Our target was an HPt domain-containing protein from Mucispirillum, possibly one domain of a longer chain. Its sequence was: MKVDMETLAKSTGISNIEQLKGFVNDFFTICSKDLARIPQVIEKGDNEALIRHSHNIYGAAYRLRLEDIKQAAACLVRAANNMETEKYDKLYDELAEVFTTSSLDYKETA

The site lay on its helices, a surface mixing hydrophobic, polar and charged side chains. The binder was a nanobody, numbered here straight along the chain rather than by an antibody scheme, and it started as: QVQLVETGGGLVQPGGSLRLSCTASGFTLSRYIVTWYRQAPGKQRELVAVIVPIYNITNYTDSVRGRFTISRDNTKNMVYLQMNSLKPEDTAVYYCNVPGIGSWGQGTQVTVSS

This is the structural model for those sequences.
Amino acid sequence: MKVDMETLAKSTGISNIEQLKGFVNDFFTICSKDLARIPQVIEKGDNEALIRHSHNIYGAAYRLRLEDIKQAAACLVRAANNMETEKYDKLYDELAEVFTTSSLDYKETA
Amino acid sequence: QVQLVETGGGLVQPGGSLRLSCTASGFTLSRYIVTWYRQAPGKQRELVAVIVPIYNITNYTDSVRGRFTISRDNTKNMVYLQMNSLKPEDTAVYYCNVPGIGSWGQGTQVTVSS
């Protein structure tokens, strides 16, 4: 999914572009905090925190129709719920990559 | 292939400071999540610090919080780790990494000894 204002307005149904811009800025700010914490919670084995942080990203991406981020976060949430600890590093790497590319798309079009 | 290069290590006394640098050939490091890890002899690699674009949100392992600062210079395509109040326990090889890119460099040795 492209992260540009016209595409997001269409997919979310939010016609007020300034309001939508505020939501997207909030998404990247708040979810960056979750992403910054995930490597540490994986290292500590704090599975409840892993679920919390990954689910926060999932829910926010869902509401904004950021499908690539939503799907990558969902994979990490599912692995954490199933305690598939061997998958955590790879799924975090995948989430980090799609988050980065989506933030770059947003910057280029905003 | 992405090549990450760490520099700035050395021998320093306890209480001293060092600044490590991470650079890359072949892509714009300043656009990506960058993580510093360290590995002491006989131990597993451990997380030190993370910086996340766009707003440069950071996180640190508890043992370095308040002493180390990760930062980014987009004009030089570099990420830094400023290490203050160094302790013997900080002695390790330090590595930078970009999640999802998959390569580790040679690292830079930091030795804190009186």
């Amino acid at each position: 999914m492209k992260v540009d204002m016209e595409t997001l307005a269409k997919s979310t149904g939010i016609s007020n572009i300034e309001q939508l811009k505020g939501f997207v800025n909030d998404f990247f700010t708040i979810c960056s905090k979750d992403l910054a914490r995930i490597p540490q919670v994986i290292e500590k084995g704090d599975n409840e925190a892993l679920i919390r942080h990954s689910h926060n990203i999932y829910g926010a991406a869902y509401r904004l129709r950021l499908e690539d981020i939503k799907q990558a976060a969902a994979c990490l949430v599912r692995a954490a719920n199933n305690m598939e600890t061997e998958k955590y590093d790879k799924l975090y790497d995948e989430l980090a990559e799609v988050f980065t590319t989506s933030s770059l798309d947003y910057k280029e079009t905003a | 292939q992405v090549q990450l290069v760490e520099t700035g290590g050395g021998l320093v006394q306890p209480g001293g400071s060092l600044r490590l640098s991470c650079t890359a050939s072949g892509f714009t490091l300043s656009r990506y999540i960058v993580t510093w890890y360290r590995q002491a002899p006989g131990k597993q690699r451990e997380l030190v610090a993370v910086i996340v674009p766009i707003y440069n949100i950071t996180n640190y392992t508890d043992s370095v919080r308040g002493r180390f600062t990760i930062s980014r210079d987009n004009t030089k395509n570099m990420v830094y780790l400023q290490m203050n109040s160094l302790k013997p326990e900080d002695t390790a090889v330090y590595y930078c990494n970009v999640p999802g890119i998959g390569s580790w460099g040679q690292g830079t040795q930091v030795t804190v000894s009186s």

Every structure and binding effect you will meet was computed, and none was measured. Each mutant was built on the best design so far, which I call the working design, and compared with it.

We began with V50M, in the binder's CDR2. The starting design had no reliable pose, so V50 had no known partners. Carrying V50M, the binder was predicted to interact more weakly with the target. Its pose was just as uncertain, leaving no contacts to explain the loss, and valine stayed.

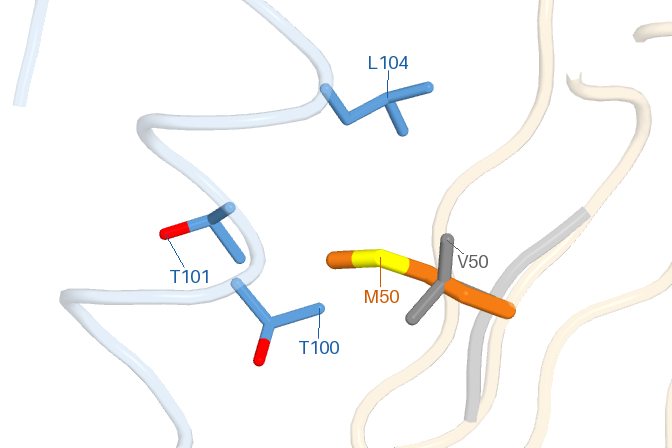
V50M near target T100, T101 and L104, with the old binder laid onto the new pose, the old side chain gray, the new one orange and target residues blue. These views use one predicted model apiece and draw its polar contacts as dashes; only those that persist from model to model count as bonds in the text.

Next came G100S in CDR3, where the glycine likewise had no assignable contacts. Should G100S be adopted, the prediction said, the target would be held far more tightly. A credible pose emerged, with the serine against target E97. Serine is less flexible than glycine and may have steadied the loop. This became the working design.

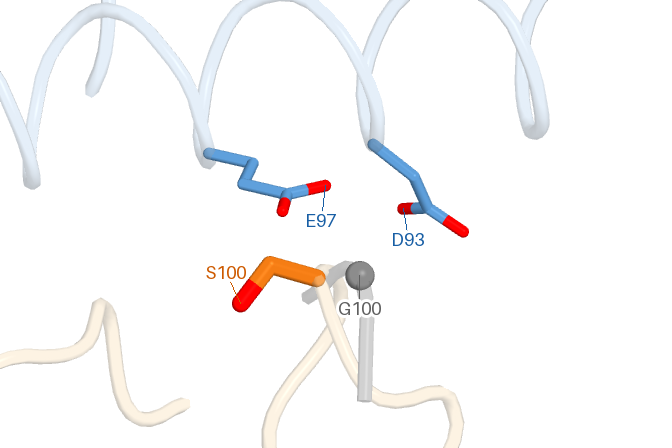
G100S with target D93 and E97.

I57Q replaced a CDR2 isoleucine that lay against target S32 and K33. Predicted binding by this mutant trailed far behind that of the working design, and the pose became unreliable. A polar amide was perhaps a poor substitute for a hydrocarbon resting along the lysine's aliphatic stem.

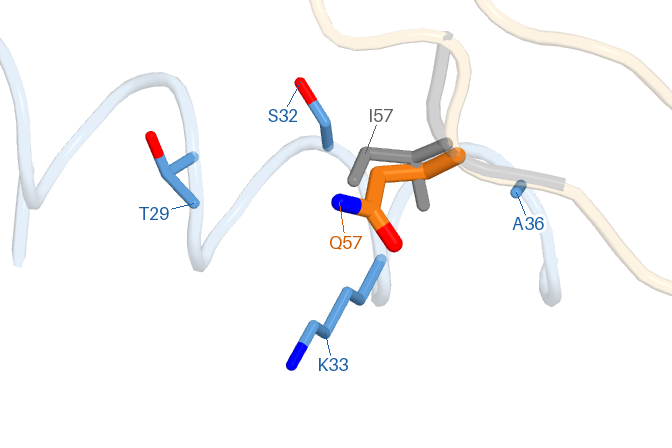
I57Q with target T29, S32, K33 and A36.

V52T changed a CDR2 valine that touched target S32 and A36. In the model, the replacement disfavored binding. The binder docked differently, with the threonine hydrogen-bonded to target D93 and touching E97. Threonine has nearly valine's shape, so the hydroxyl was the likely disturbance.

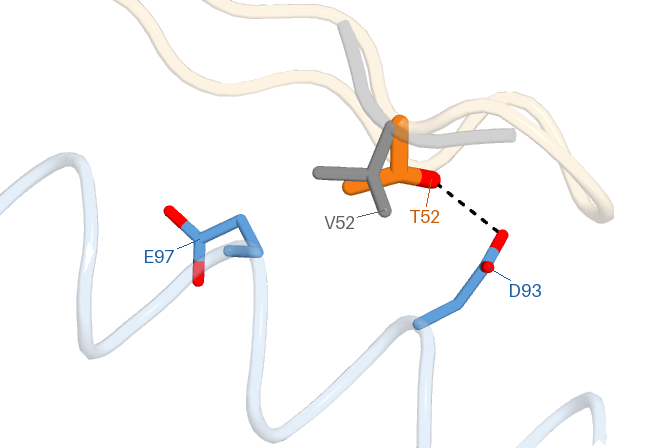
V52T with target D93 and E97, the old binder laid onto the new pose.

V52S put a smaller side chain at that same contact with target S32 and A36. Carrying it, the binder formed a weaker predicted interaction than the working design. Again the pose moved, and the hydroxyl bonded to target D93. A new hydrogen bond apparently did not repay the loss of a nonpolar fit, so we kept V52.

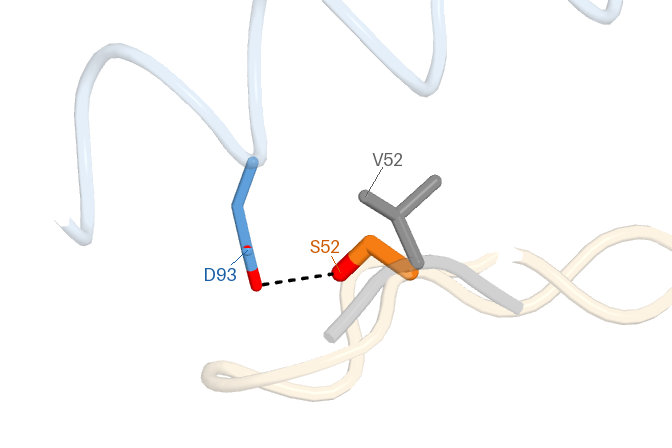
V52S with target D93, the old binder laid onto the new pose.

The next mutant combined I54V and N59S in CDR2. I54 had rested on target S103, L104 and K107, while N59 had touched A36 and R37 and hydrogen-bonded to Q40. With both adopted, the target was expected to be held more tightly. Valine kept all three partners, whereas serine kept only A36. Elsewhere, binder I33 reached target T100, and framework L47 lost target Q40. The shorter side chains may have let the binder settle differently, though neither could take the credit alone. Both were carried forward.

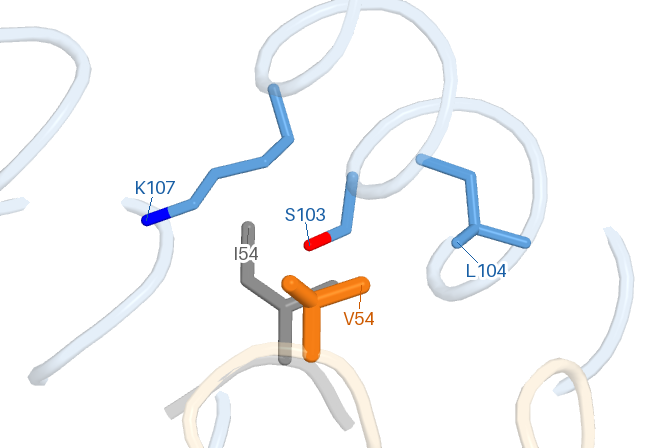
I54V with target S103, L104 and K107.

Y55Q removed a CDR2 tyrosine that hydrogen-bonded to target N25 and leaned on F28. Modelled binding fell far short of the working design's, with no dependable pose. Glutamine can also form hydrogen bonds, which suggested that the aromatic ring was what mattered.

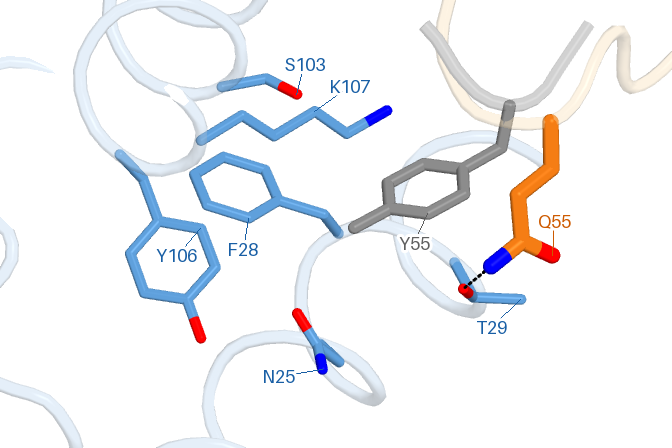
Y55Q with target N25, F28, T29, S103, Y106 and K107.

I57Q then returned on the updated background, where the isoleucine still met target S32 and K33. The replacement was computed to disfavor binding, though less severely than before. Glutamine kept both partners. Binder V52 gained target L35, the backbone of binder Y60 bonded to target Q40, and binder V50 lost target A36. Touching the same residues was apparently not the same as fitting them equally well.

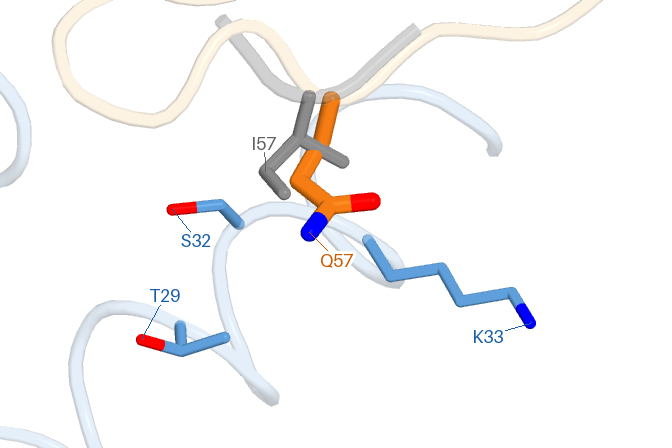
I57Q with target T29, S32 and K33.

I57L offered target S32 and K33 an isomer of the isoleucine they had been touching. Carrying it, the binder had a far weaker predicted interaction and could not be placed reliably. Leucine is just as hydrophobic, so polarity could not be the whole story here. Isoleucine's branch next to the backbone, which both leucine and glutamine lack, probably counted.

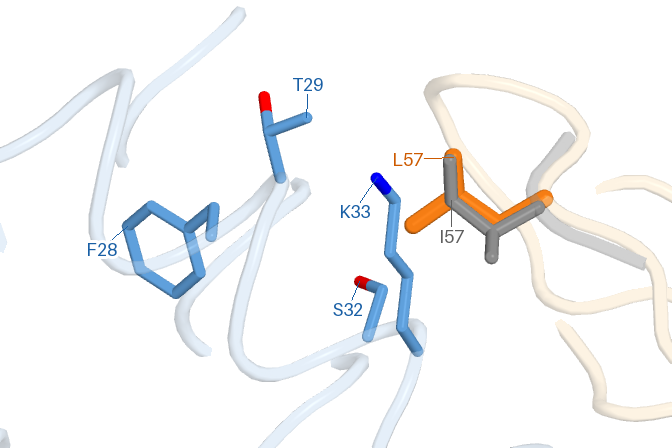
I57L with target F28, T29, S32 and K33, laid onto the earlier pose.

Y55S traded the tyrosine beside target N25 and F28 for serine. Were it adopted, the model indicated, the target would be held far more weakly. No trustworthy pose remained. As with glutamine, a polar group without the ring seemed insufficient, and tyrosine stayed.

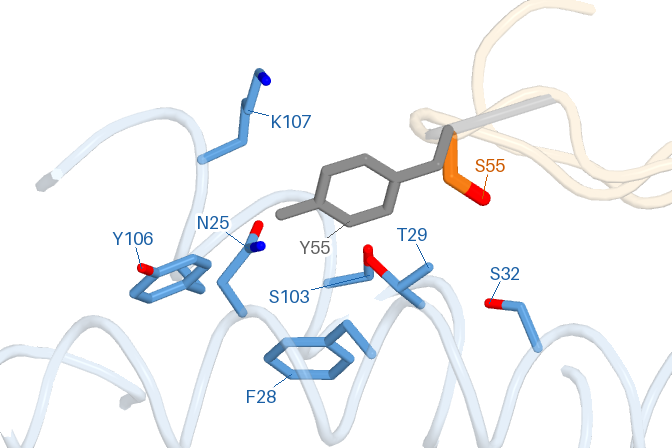
Y55S with target residues including N25, F28 and Y106, laid onto the earlier pose.

P99V altered a CDR3 proline that only grazed target D93. Predicted binding lagged far behind the working design's, and the pose was left in doubt. So faint a contact could hardly explain that. The proline may instead have been holding the short loop in shape.

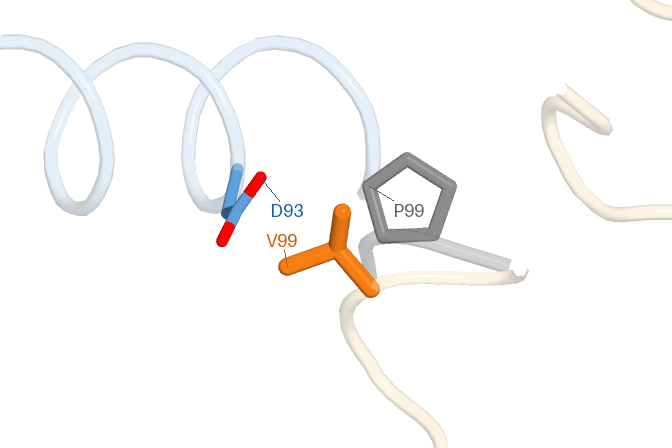
P99V with target D93, laid onto the earlier pose.

Then Y55W came together with S59N. The tyrosine had engaged target N25 and F28, and the serine only A36. In the calculation, this pair favored binding. Tryptophan gave up the bond to N25 but spread across target F28, T29, Y106 and K107. The restored asparagine touched target A36 and R37, and hydrogen-bonded to Q40 and the backbone of A36. A broader ring and a longer polar reach could each have helped. Both entered the working design.

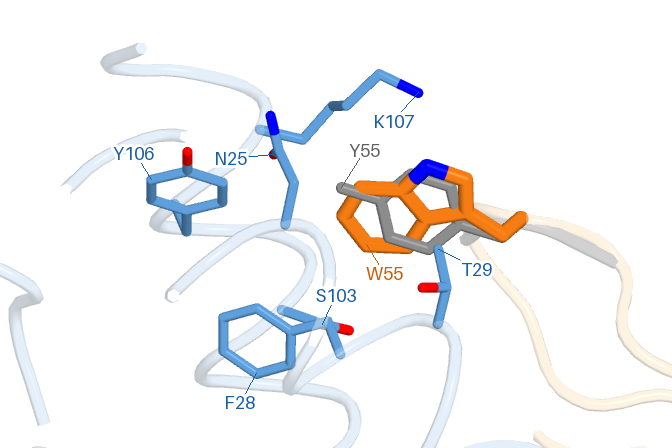
Y55W with target N25, F28, T29, S103, Y106 and K107.

I33E and V50E also arrived together. I33, in CDR1, had lain on target L35, A96 and T100, and V50 on target A36 and P39. Carrying both, the binder was predicted to interact far more weakly, and it had no convincing pose. Burying two carboxylates against a largely nonpolar patch would be costly, although their effects could not be separated.

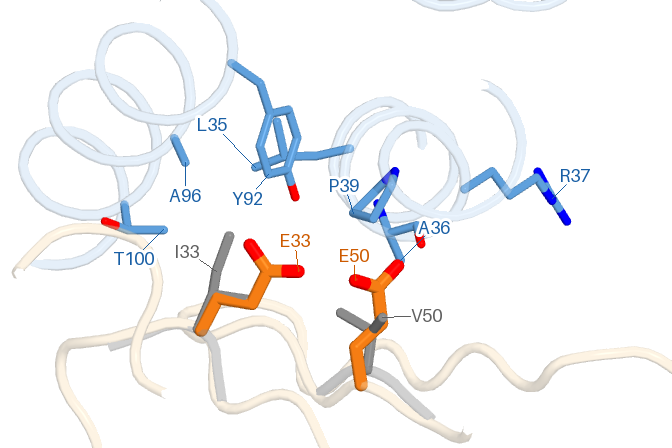
I33E and V50E with target residues including L35, A36, P39, A96 and T100, laid onto the earlier pose.

Another mutant paired W55Y with S100D. The tryptophan had covered target F28, T29, Y106 and K107, while the serine just brushed E97. With these adopted, the expected hold on the target was far weaker, and the pose was uncertain. Tyrosine had supported a pose earlier, so suspicion fell on an aspartate placed near acidic E97, but the smaller ring may have contributed too.

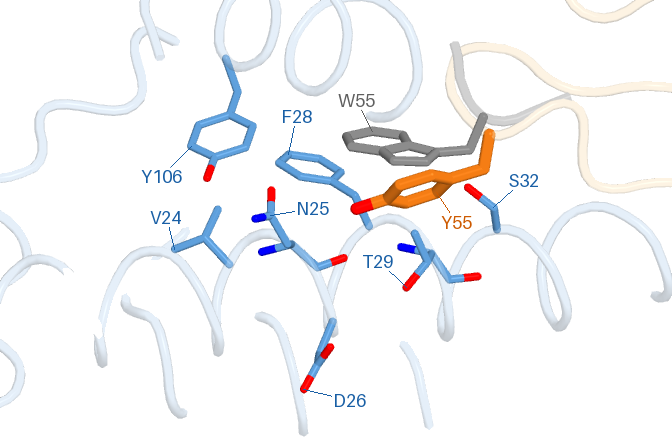
W55Y with target residues including N25, F28, T29 and Y106, laid onto the earlier pose.

V54P was combined with I57L. The valine had contacted target S103, L104 and K107, and the isoleucine S32 and K33. Computed binding trailed the working design's by a wide margin, with no secure pose. Proline might have distorted CDR2, but leucine had already been damaging on an earlier background.

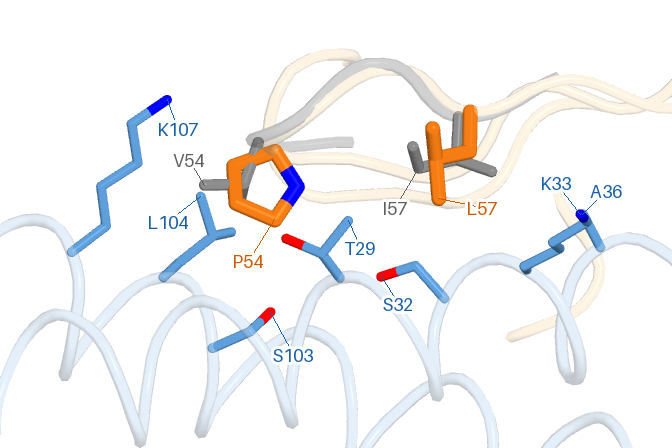
V54P and I57L with target residues including S32, K33, S103, L104 and K107.

I57L was then made alone, again where isoleucine met target S32 and K33. It strongly disfavored predicted binding, and once more no reliable pose was found. Leucine was therefore enough to account for the preceding loss, and the proline's own effect remained unknown.

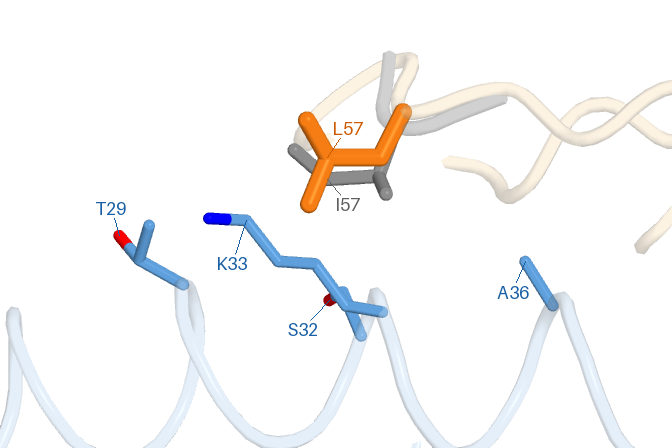
I57L with target T29, S32, K33 and A36.

V54A trimmed the valine that sat against target S103, L104 and K107. Carrying V54A, the binder formed a stronger predicted interaction than the working design. Alanine retained all three contacts and added backbone hydrogen bonds with S103 and K107. Its neighbor, binder P53, gained a backbone hydrogen bond with target S103 and contact with L104. Less bulk probably let the loop draw closer to the helix. We kept the alanine.

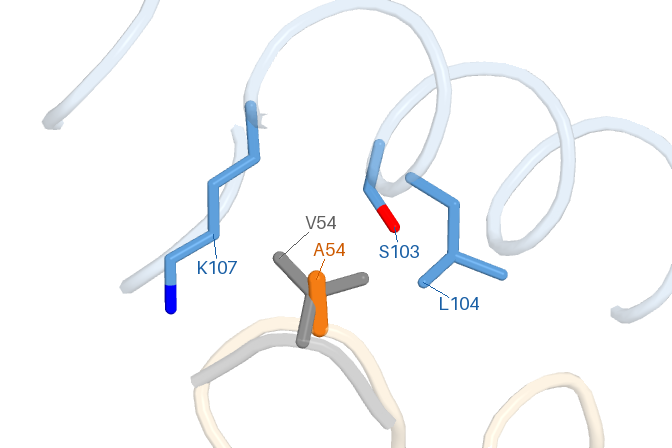
V54A with target S103, L104 and K107.

V50K put a positive charge where valine touched target A36. Should it be adopted, the model said, the target would be held far more weakly. The binder shifted to another pose, in which the lysine formed a salt bridge with target D93. Methionine had also fared worse than valine, so this position may have had little room for a long side chain, charged or not.

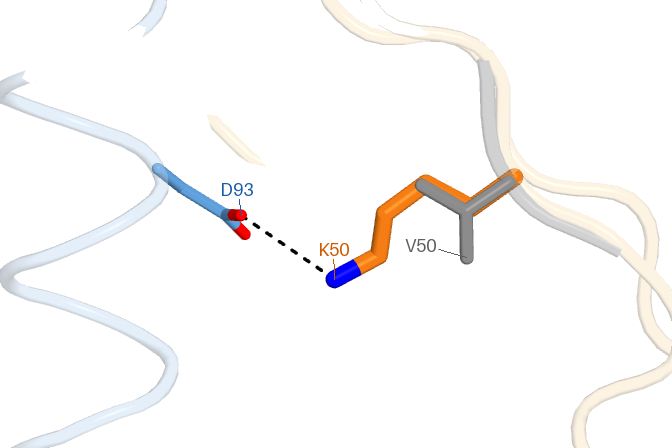
V50K with target D93, the old binder laid onto the new pose.

The best design overall was thus the one that gained V54A. It differed from the start by G100S, I54A and Y55W, had a confidently modelled interface, and was predicted to bind far better. Its sequence was: QVQLVETGGGLVQPGGSLRLSCTASGFTLSRYIVTWYRQAPGKQRELVAVIVPAWNITNYTDSVRGRFTISRDNTKNMVYLQMNSLKPEDTAVYYCNVPSIGSWGQGTQVTVSS

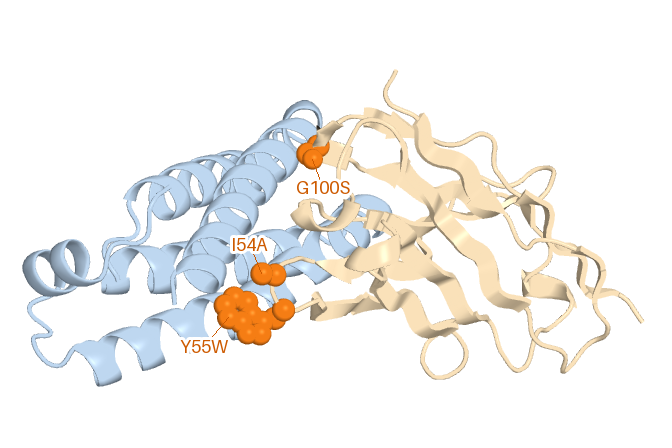
The final complex, with the target pale blue, the binder pale orange and side chains that differ from the start as orange spheres.

So what did this target want from a binder? The predictions favored an interface carried mainly by CDR2. They favored a large aromatic at binder position 55, spanning target F28, T29, Y106 and K107, and next to it a small residue at 54, with backbone hydrogen bonds to target S103 and K107. Target S32 and K33 were best met by isoleucine at binder 57, and target A36 by compact valines at 50 and 52. Asparagine at binder 59 supplied hydrogen bonds to target A36 and Q40, though its benefit was never isolated. Around this core, binder I33 covered target L35 and T100, binder R31 met target L104, and framework L47 reached target P39, Q40 and E43. In CDR3, the predictions favored proline at 99 and serine at 100, perhaps for loop shape more than contact.

They argued against removing the ring at binder 55, against leucine or glutamine at 57, hydroxyls at 52 and long side chains at 50, and, less certainly, against acids at 33 or 100. And a new polar bond was no reward in itself: each mutant that moved to bond with target D93 was predicted to bind more weakly.